# Designing an antibody Fv against a helix-hairpin-helix protein

The target was a helix-hairpin-helix domain-containing protein from Verrucomicrobiaceae, possibly a single domain of it. The site combined helical surface with neighbouring loops and offered both hydrophobic and charged side chains.

Target sequence: MIVTGESALYHRQPAEQAGPGRIDINFGSQQELESLPGIGPVLAKAIMAARPFSSVEDLVRVRGVGSTQVEKLRPLIKAGRGRRSVDLR

Starting Fv: VH: EVQLVQSGAEVKKPGESLRISCKGSGYTFTFYKDEWVRQMPGKGLEWMGDIFTELSITNYSPSFQGHVTISADKSISTAYLQWSSLKASDTAMYYCARFPIEGALGLEYWGQGTLVTVSS VL: DIVMTQTPLSLPVTPGEPASISCKSSQSPVYSSDGNIPITWYLQKPGQSPQLLIYWADIRASGVPDRFSGSGSGTDFTLKISRVEAEDVGVYYCQNFVPYSRTFGQGTKLEIK

Predicted structure:
Amino acid sequence: MIVTGESALYHRQPAEQAGPGRIDINFGSQQELESLPGIGPVLAKAIMAARPFSSVEDLVRVRGVGSTQVEKLRPLIKAGRGRRSVDLR
Amino acid sequence: EVQLVQSGAEVKKPGESLRISCKGSGYTFTFYKDEWVRQMPGKGLEWMGDIFTELSITNYSPSFQGHVTISADKSISTAYLQWSSLKASDTAMYYCARFPIEGALGLEYWGQGTLVTVSS
Amino acid sequence: DIVMTQTPLSLPVTPGEPASISCKSSQSPVYSSDGNIPITWYLQKPGQSPQLLIYWADIRASGVPDRFSGSGSGTDFTLKISRVEAEDVGVYYCQNFVPYSRTFGQGTKLEIK
Repeated sequence: MIVTGESALYHRQPAEQAGPGRIDINFGSQQELESLPGIGPVLAKAIMAARPFSSVEDLVRVRGVGSTQVEKLRPLIKAGRGRRSVDLR
Repeated sequence: EVQLVQSGAEVKKPGESLRISCKGSGYTFTFYKDEWVRQMPGKGLEWMGDIFTELSITNYSPSFQGHVTISADKSISTAYLQWSSLKASDTAMYYCARFPIEGALGLEYWGQGTLVTVSS
Repeated sequence: DIVMTQTPLSLPVTPGEPASISCKSSQSPVYSSDGNIPITWYLQKPGQSPQLLIYWADIRASGVPDRFSGSGSGTDFTLKISRVEAEDVGVYYCQNFVPYSRTFGQGTKLEIK
């Protein structure tokens, strides 16, 4: 279970509130994206449709995601390049 | 086995309409992006546009905006490229390509191409 | 749209020798300076559909031999083949793959001489 930690509560460091890690906007499942604050099923699908993202800032290219929302999401997300999980070469 | 199978070659005259198709099989079809690529005889690849089939969201290259229509029927995993009035300059090979949006790996899957010949 | 310019357009190579193909973009394809590089490379062998070689500028696709490598930064990107083999003949294309835009370079025809 991923615990998203951005709230009105006092924080010394965001990492103390974060779950197991940042959600990868290039490789995260629809369910993982939906765990992000303000990200419902339609917006999660729109994020997936706009892949790939070179950086988390690229999320502003998705209709319905503004720069303010990207700043709120920033500690919760990353934009990975991915590696093949199995490369037996 | 993942396959993209395109409709067969077409010979048309200027002014005629045409719709060509790209049908996918052998993978989960819930979310993908279909992209159309033109290759004129002896020339390079040109990106024409794409569609996210789940939401029917289309994007076009400025060079093709208003000249072609991209559409899809997700119930049969098929994307379409359509002209309302063909020109001789539309003579080309047309490829569809898809990628599962769950894996952002570039254009991994390509159809075999559809040759369209437009001549008087 | 970002214009991708490849050089050379024709590349005759002796088997066993290295090859290098340049791709330049009209502007940086990354949104921020520390972003990942959204450049892909394809090979179209004679009479075939294109096939993916390299994505994210330097990651080889499945089944691509390690004699192929990609690199680059800013607006300059390179595909290298350390030792060309006869099966490498075809036309190589770079492509940017930023959201909603997928422009290709003109292609580089690699031939055995």

All structures and effects on binding came from computation, and none was tested experimentally. Binder residues carry H: (heavy chain) or L: (light chain), target residues have no prefix, and numbering is sequential along each chain. Each variant was built on and compared with the reference, the best design up to that point.

## Variant 1

Phenylalanine in place of L:Tyr31 (CDR-L1), with lysine in place of L:Arg102 (CDR-L3), was predicted to be harmless. The ring still lay against Glu57, Asp58 and Val60 and also reached Arg61, suggesting that its hydroxyl was dispensable. The shorter lysine lost arginine's hydrogen bond to the Arg51 backbone. With no net gain, the starting design remained the reference.

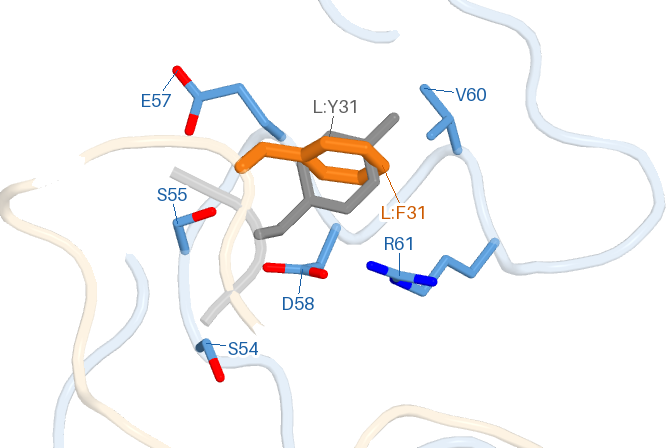
Phenylalanine in place of L:Tyr31 near Glu57, Asp58 and Arg61, with the old side chain gray, the new one orange and target residues blue. Throughout, dashed lines are the polar contacts of just the one model drawn; some don't hold up in repeat predictions, and the text doesn't count them.

## Variant 2

With leucine in place of H:Phe31 (CDR-H1) and methionine in place of L:Tyr55 (framework), predicted affinity was about level. Neither side chain at H:31 made a stable contact, and the tyrosine had only grazed Arg81, so there was probably little to lose. The pose shifted, and the reference was kept.

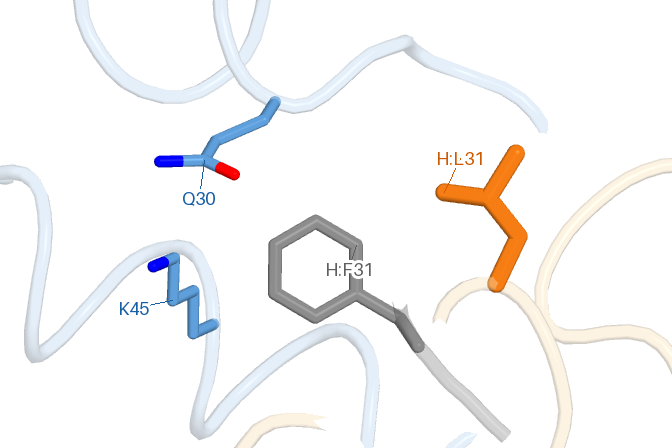
Leucine in place of H:Phe31, with Gln30 and Lys45.

## Variant 3

Methionine in place of H:Gly103 (CDR-H3) and tyrosine in place of L:Trp56 (CDR-L2) ranked worse in the prediction. The tryptophan had covered Pro52, Ser54 and Arg81 and hydrogen-bonded to Arg81, while the glycine only brushed Phe27. A smaller ring or added bulk could have been responsible, but the variant's pose was too uncertain to tell.

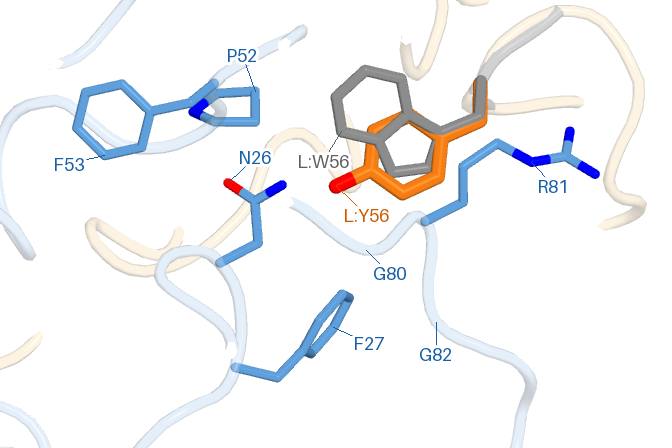
Tyrosine in place of L:Trp56, laid onto the reference pose near Pro52 and Arg81.

## Variant 4

Aspartate in place of L:Asn36 (CDR-L1) and histidine in place of L:Tyr100 (CDR-L3) came out behind in the prediction. Aspartate gained a salt bridge with Arg81 but, lacking an amide donor, lost the hydrogen bond to the Ala79 backbone. Histidine traded packing on Ala50 and Arg61 for a bond to the Arg61 backbone. The new polar contacts apparently did not repay these losses.

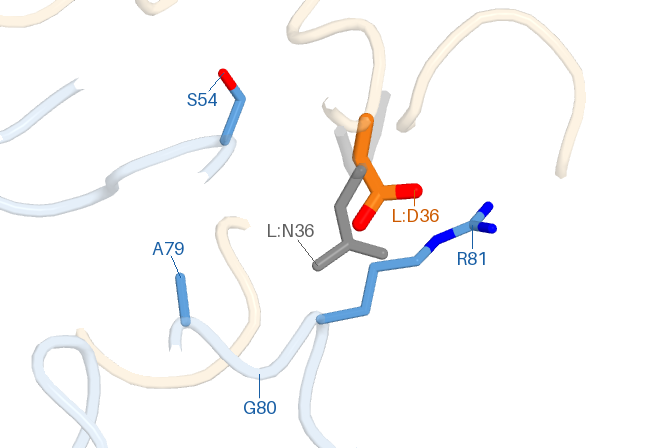
Aspartate in place of L:Asn36, beside Ser54, Ala79 and Arg81.

## Variant 5

Aspartate in place of H:Glu54 (CDR-H2), together with phenylalanine in place of L:Tyr100, was predicted to be helpful and became the reference. Phenylalanine preserved the packing on Ala50 and Arg61, while the shorter acid lost the salt bridge with Lys45. Elsewhere, L:Ser32 gained a hydrogen bond to Glu57, although L:Asp34 drew near that same negative charge. These mixed changes did not clearly explain the gain.

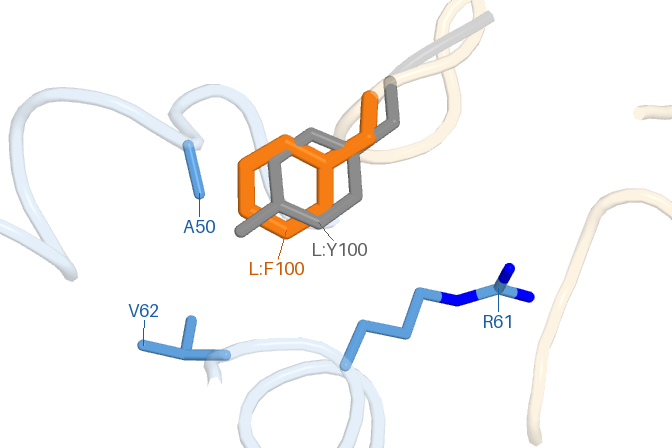
Phenylalanine in place of L:Tyr100, beside Ala50 and Arg61.

## Variant 6

With leucine in place of H:Ile57 (CDR-H2) and lysine in place of L:Ser32 (CDR-L1), predicted affinity fell. Isoleucine had rested on Lys45 and Ala49, whereas leucine only skimmed Ala49 in a shifted pose. Lysine, despite its complementary charge, formed no lasting contact to replace serine's hydrogen bond with Glu57.

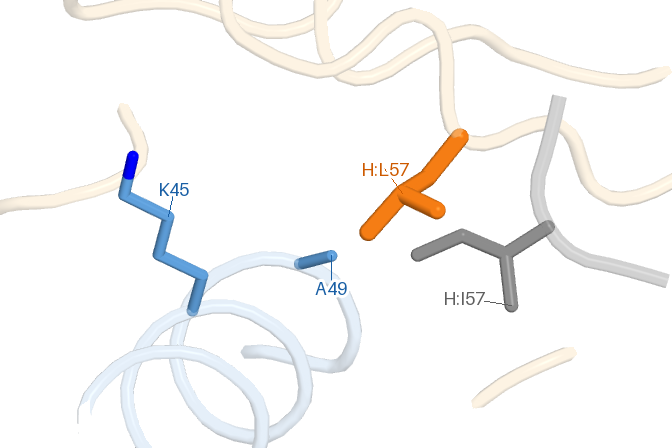
Leucine in place of H:Ile57, with Lys45 and Ala49.

## Variant 7

Threonine in place of L:Ile59 (CDR-L2) and tyrosine in place of L:Pro99 (CDR-L3) were predicted to be harmful as a pair. Threonine exchanged packing on Arg81 for a hydrogen bond. Tyrosine kept proline's contact with Arg61 but not with Phe53. The pose moved and L:Phe100 left Ala50, perhaps because the loop depended on proline's rigidity.

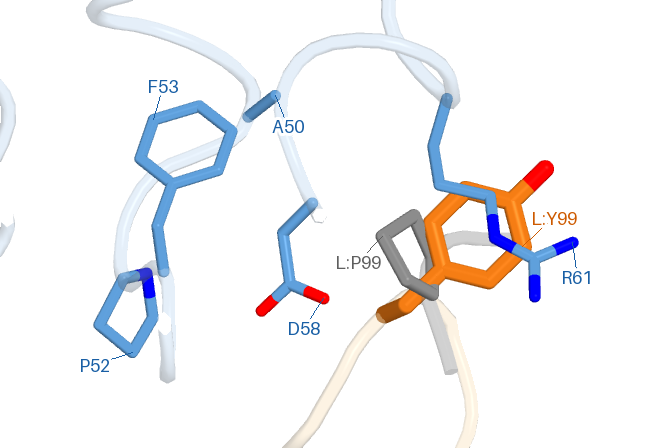
Tyrosine in place of L:Pro99, near Ala50, Phe53 and Arg61.

## Variant 8

The variant with aspartate in place of H:Gly103 and glutamate in place of L:Ser32 ranked worse in the prediction. Like glycine, aspartate made only glancing contacts around Asn26 and Phe27. Glutamate reached Arg74 for a salt bridge, but put a negative charge beside Glu57, where serine had made a hydrogen bond. Repulsion may have outweighed the bridge.

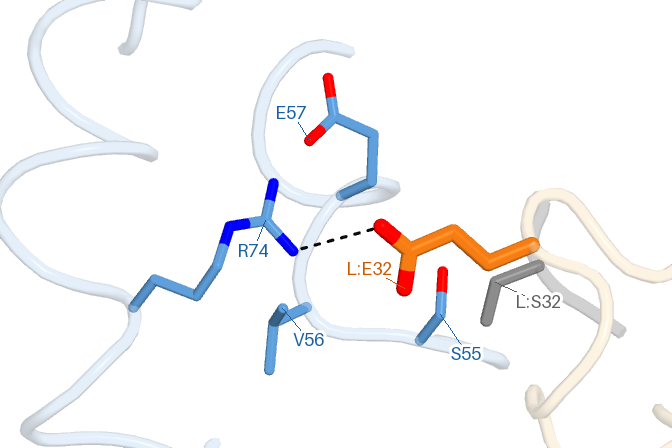
Glutamate in place of L:Ser32 near Glu57 and Arg74, with the old binder laid onto the new pose.

## Variant 9

With isoleucine in place of H:Lys33 (CDR-H1), methionine in place of H:Leu105 (CDR-H3) and arginine in place of L:Gly35 (CDR-L1), predicted affinity rose. Isoleucine packed on Ala49, replacing lysine's hydrogen bonds to the Ala49 and Arg51 backbones. Flexible methionine settled against Asn26, Phe27 and Pro52, whereas leucine had lain on Gly82 and Arg83. Arginine, like glycine, hardly touched the target.

The pose shifted, bringing H:Phe31 onto Gln30 and Met48 and taking H:Ile57 out of its packing. Better hydrophobic fit was a plausible cause, though no single substitution could be credited. All three passed into the new reference.

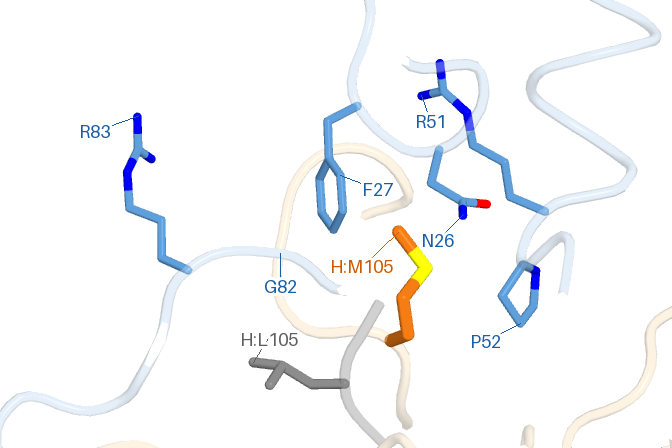
Methionine in place of H:Leu105, near Asn26, Phe27 and Pro52.

## Variant 10

Arginine in place of H:Phe99 and leucine in place of H:Ile101 (both CDR-H3), plus aspartate in place of L:Asn36, came out far behind in the prediction. Arginine bonded to the Ala49 and Arg51 backbones but gave up the ring's packing on Arg51 and Pro52. Leucine stayed on Met48, without the backbone bond to Arg51. Aspartate lost the hydrogen bonds to Ser54 and Ala79, so both chains had surrendered contacts.

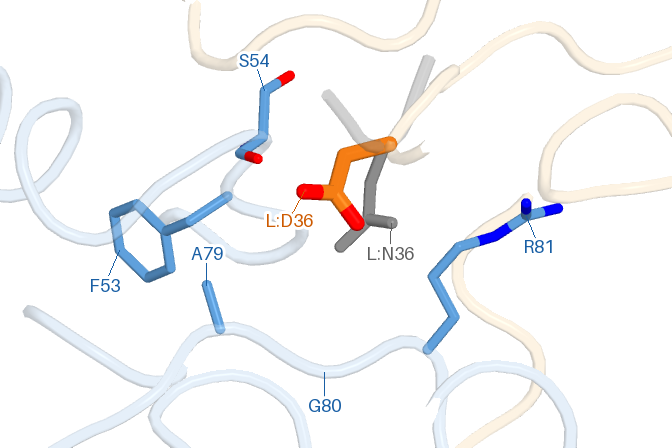
Aspartate in place of L:Asn36, with Ser54, Ala79 and Arg81.

## Variant 11

Arginine in place of H:Glu102 (CDR-H3), lysine in place of L:Tyr31 and tyrosine in place of L:Phe97 (CDR-L3) were together predicted to be harmful. Arginine hydrogen-bonded to the backbone of Phe27, which glutamate had only brushed, and L:Tyr97 kept the contact with Pro52. Lysine lost the ring's packing on Glu57 and Asp58 and formed no salt bridge, making it a likely contributor to the decline.

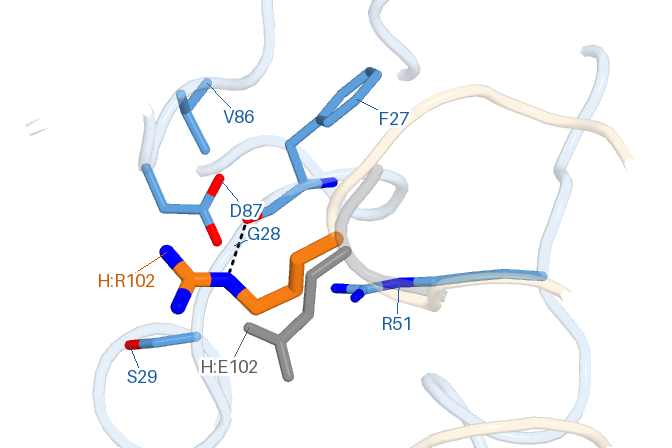
Arginine in place of H:Glu102, near Phe27 and Ser29.

## Variant 12

With arginine in place of H:Phe99, aspartate in place of L:Asn36 and threonine in place of L:Pro99, predicted affinity fell sharply. Arginine again swapped aromatic packing for a bond to the Arg51 backbone. Aspartate paired with Arg81 but lost Ser54 and Ala79. Threonine replaced proline's packing on Ala50, Pro52 and Arg61 with bonds to the target backbone. Polar contacts seemed a poor substitute for close packing around Pro52.

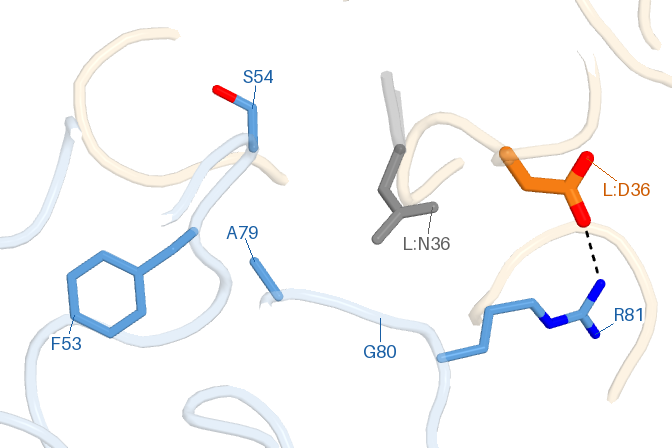
Aspartate in place of L:Asn36, near Ser54, Ala79 and Arg81.

## Variant 13

Leucine in place of H:Ile101 and arginine in place of H:Glu102 came out ahead in the prediction, giving a new reference. Leucine kept the Met48 contact and the backbone bond to Arg51, and added packing on Arg51. The long arginine side chain reached the Phe27 backbone, to which glutamate could not donate a hydrogen bond. Each substitution had appeared in a losing variant, which suggested that the accompanying changes had caused those losses.

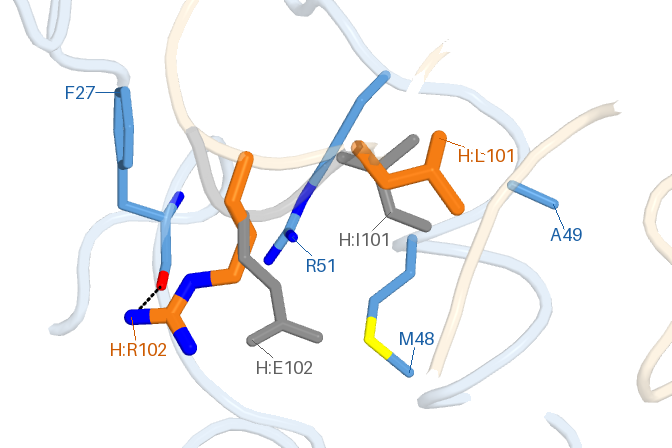
Leucine in place of H:Ile101 and arginine in place of H:Glu102, near Phe27, Met48 and Arg51.

## Variant 14

Glutamate in place of H:Phe31 and glycine in place of L:Ser33 (CDR-L1) ranked far worse in the prediction. The ring's packing on Gln30, Lys45 and Met48 vanished, as did serine's contact with Ser54, and the pose shifted. H:Phe31 had been replaceable in variant 2, but it had since joined the interface, which probably made its removal costlier.

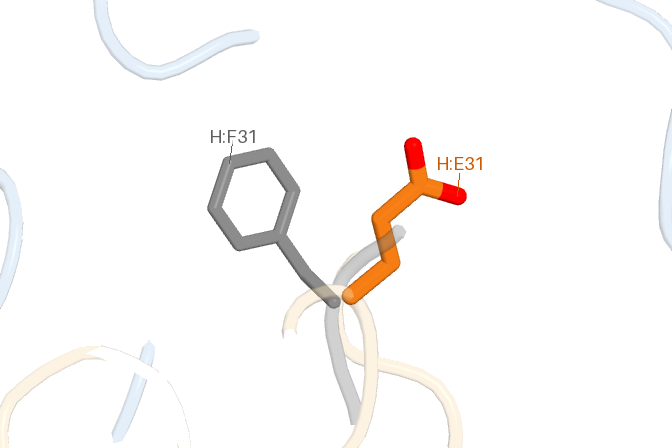
Glutamate in place of H:Phe31, with the old binder laid onto the new pose and no target residue near enough to draw.

## Variant 15

Histidine in place of H:Phe31, lysine in place of H:Gly103 and glycine in place of L:Asp58 (CDR-L2) were predicted to be very harmful. The more polar histidine held none of phenylalanine's contacts, and glycine removed the salt bridge with Arg81. Lysine merely grazed Phe27, while in the shifted pose its neighbours H:Arg102 and H:Met105 lost contacts. Any of the three could have contributed.

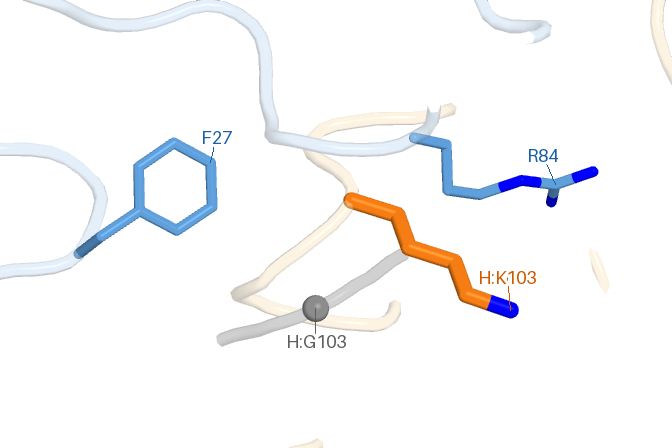
Lysine in place of H:Gly103, with Phe27 and Arg84.

## Variant 16

With asparagine in place of L:Ser32 and aspartate in place of L:Arg102, predicted affinity fell steeply. Serine had hydrogen-bonded to Ser55 and Glu57, and arginine to the Arg51 backbone. No reliable pose emerged, so the cause remained uncertain. Because lysine had been tolerated at L:102 without that bond, charge reversal was a likelier problem there than the missing bond alone.

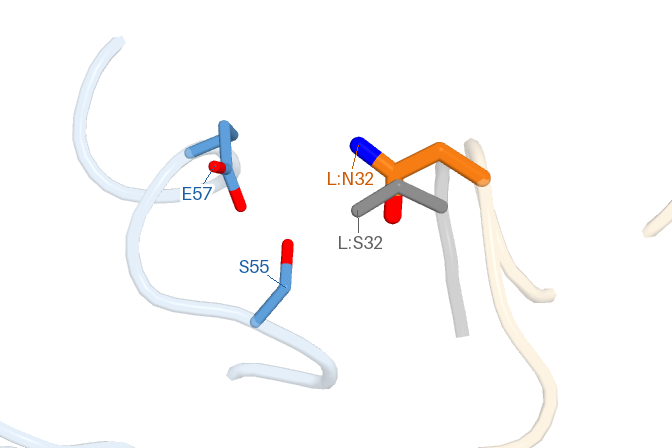
Asparagine in place of L:Ser32, laid onto the reference pose beside Ser55 and Glu57.

## Variant 17

Asparagine in place of H:Leu55 (CDR-H2), phenylalanine in place of L:Ile59 and arginine in place of L:Pro99 came out far behind in the prediction. Asparagine lost leucine's packing on Lys45, while phenylalanine kept Arg81 and added Arg84. Arginine touched Ala50 and bonded to the Ala49 backbone, but abandoned proline's contacts with Arg51, Pro52 and Arg61. H:Phe99 also left Pro52, pointing again to disturbed central packing.

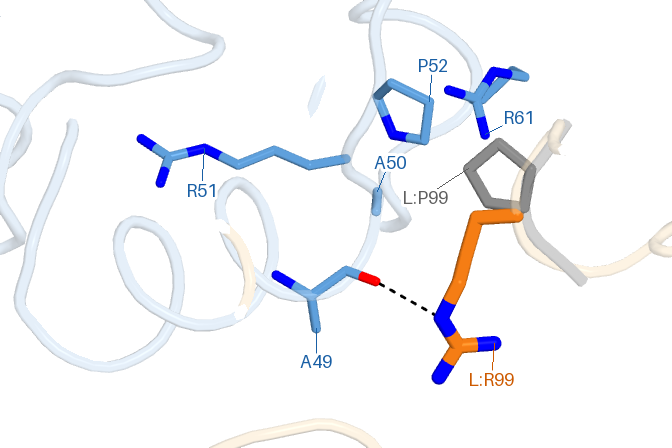
Arginine in place of L:Pro99, near Ala49, Ala50, Pro52 and Arg61.

## The final design

Variant 13 was the best overall, with a confidently modelled interface and a far better predicted ranking than the start. It carried H:Ile33, H:Asp54, H:Leu101, H:Arg102, H:Met105, L:Arg35 and L:Phe100.

Final Fv: VH: EVQLVQSGAEVKKPGESLRISCKGSGYTFTFYIDEWVRQMPGKGLEWMGDIFTDLSITNYSPSFQGHVTISADKSISTAYLQWSSLKASDTAMYYCARFPLRGAMGLEYWGQGTLVTVSS VL: DIVMTQTPLSLPVTPGEPASISCKSSQSPVYSSDRNIPITWYLQKPGQSPQLLIYWADIRASGVPDRFSGSGSGTDFTLKISRVEAEDVGVYYCQNFVPFSRTFGQGTKLEIK

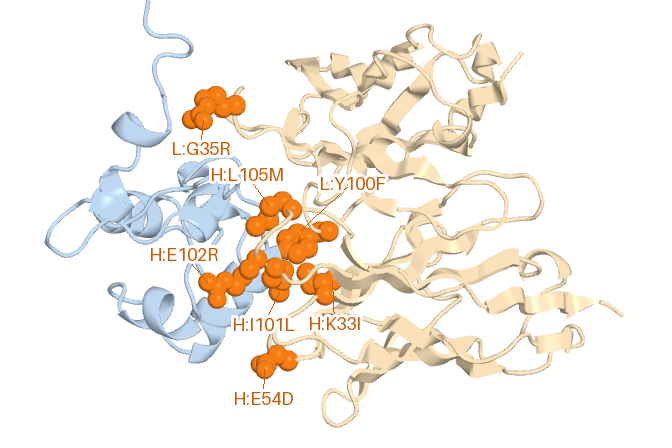
The final complex, with the target pale blue, the binder pale orange and side chains that differ from the start as orange spheres.

## What the target wanted

The predictions favored hydrophobic cover over the stretch from Met48 to Pro52. Rings at H:Phe99, L:Trp56 and L:Phe97 surrounded Pro52, joined by H:Met105 and L:Pro99. H:Ile33 and H:Phe52 covered Ala49, L:Phe100 covered Ala50, and H:Phe31 and H:Leu101 met Met48. Even charged target residues took packing, with H:Leu55 on Lys45 and L:Tyr31 on Glu57 and Asp58.

Around this core, the models favored precisely placed polar groups: a small hydroxyl at L:Ser32 for Ser55 and Glu57, a neutral amide at L:Asn36 for Ser54 and Ala79, and arginines at H:102 and L:102 for the Phe27 and Arg51 backbones. L:Asp58 paired with Arg81, and H:Asp54 paired with Lys45 in the final pose.

The predictions disfavored exchanging packed rings for charged or polar side chains, placing an acid at L:36 or L:102, and replacing L:Ser32, L:Pro99 or H:Gly103. Because substitutions were always made in combination, these were patterns across variants rather than isolated effects.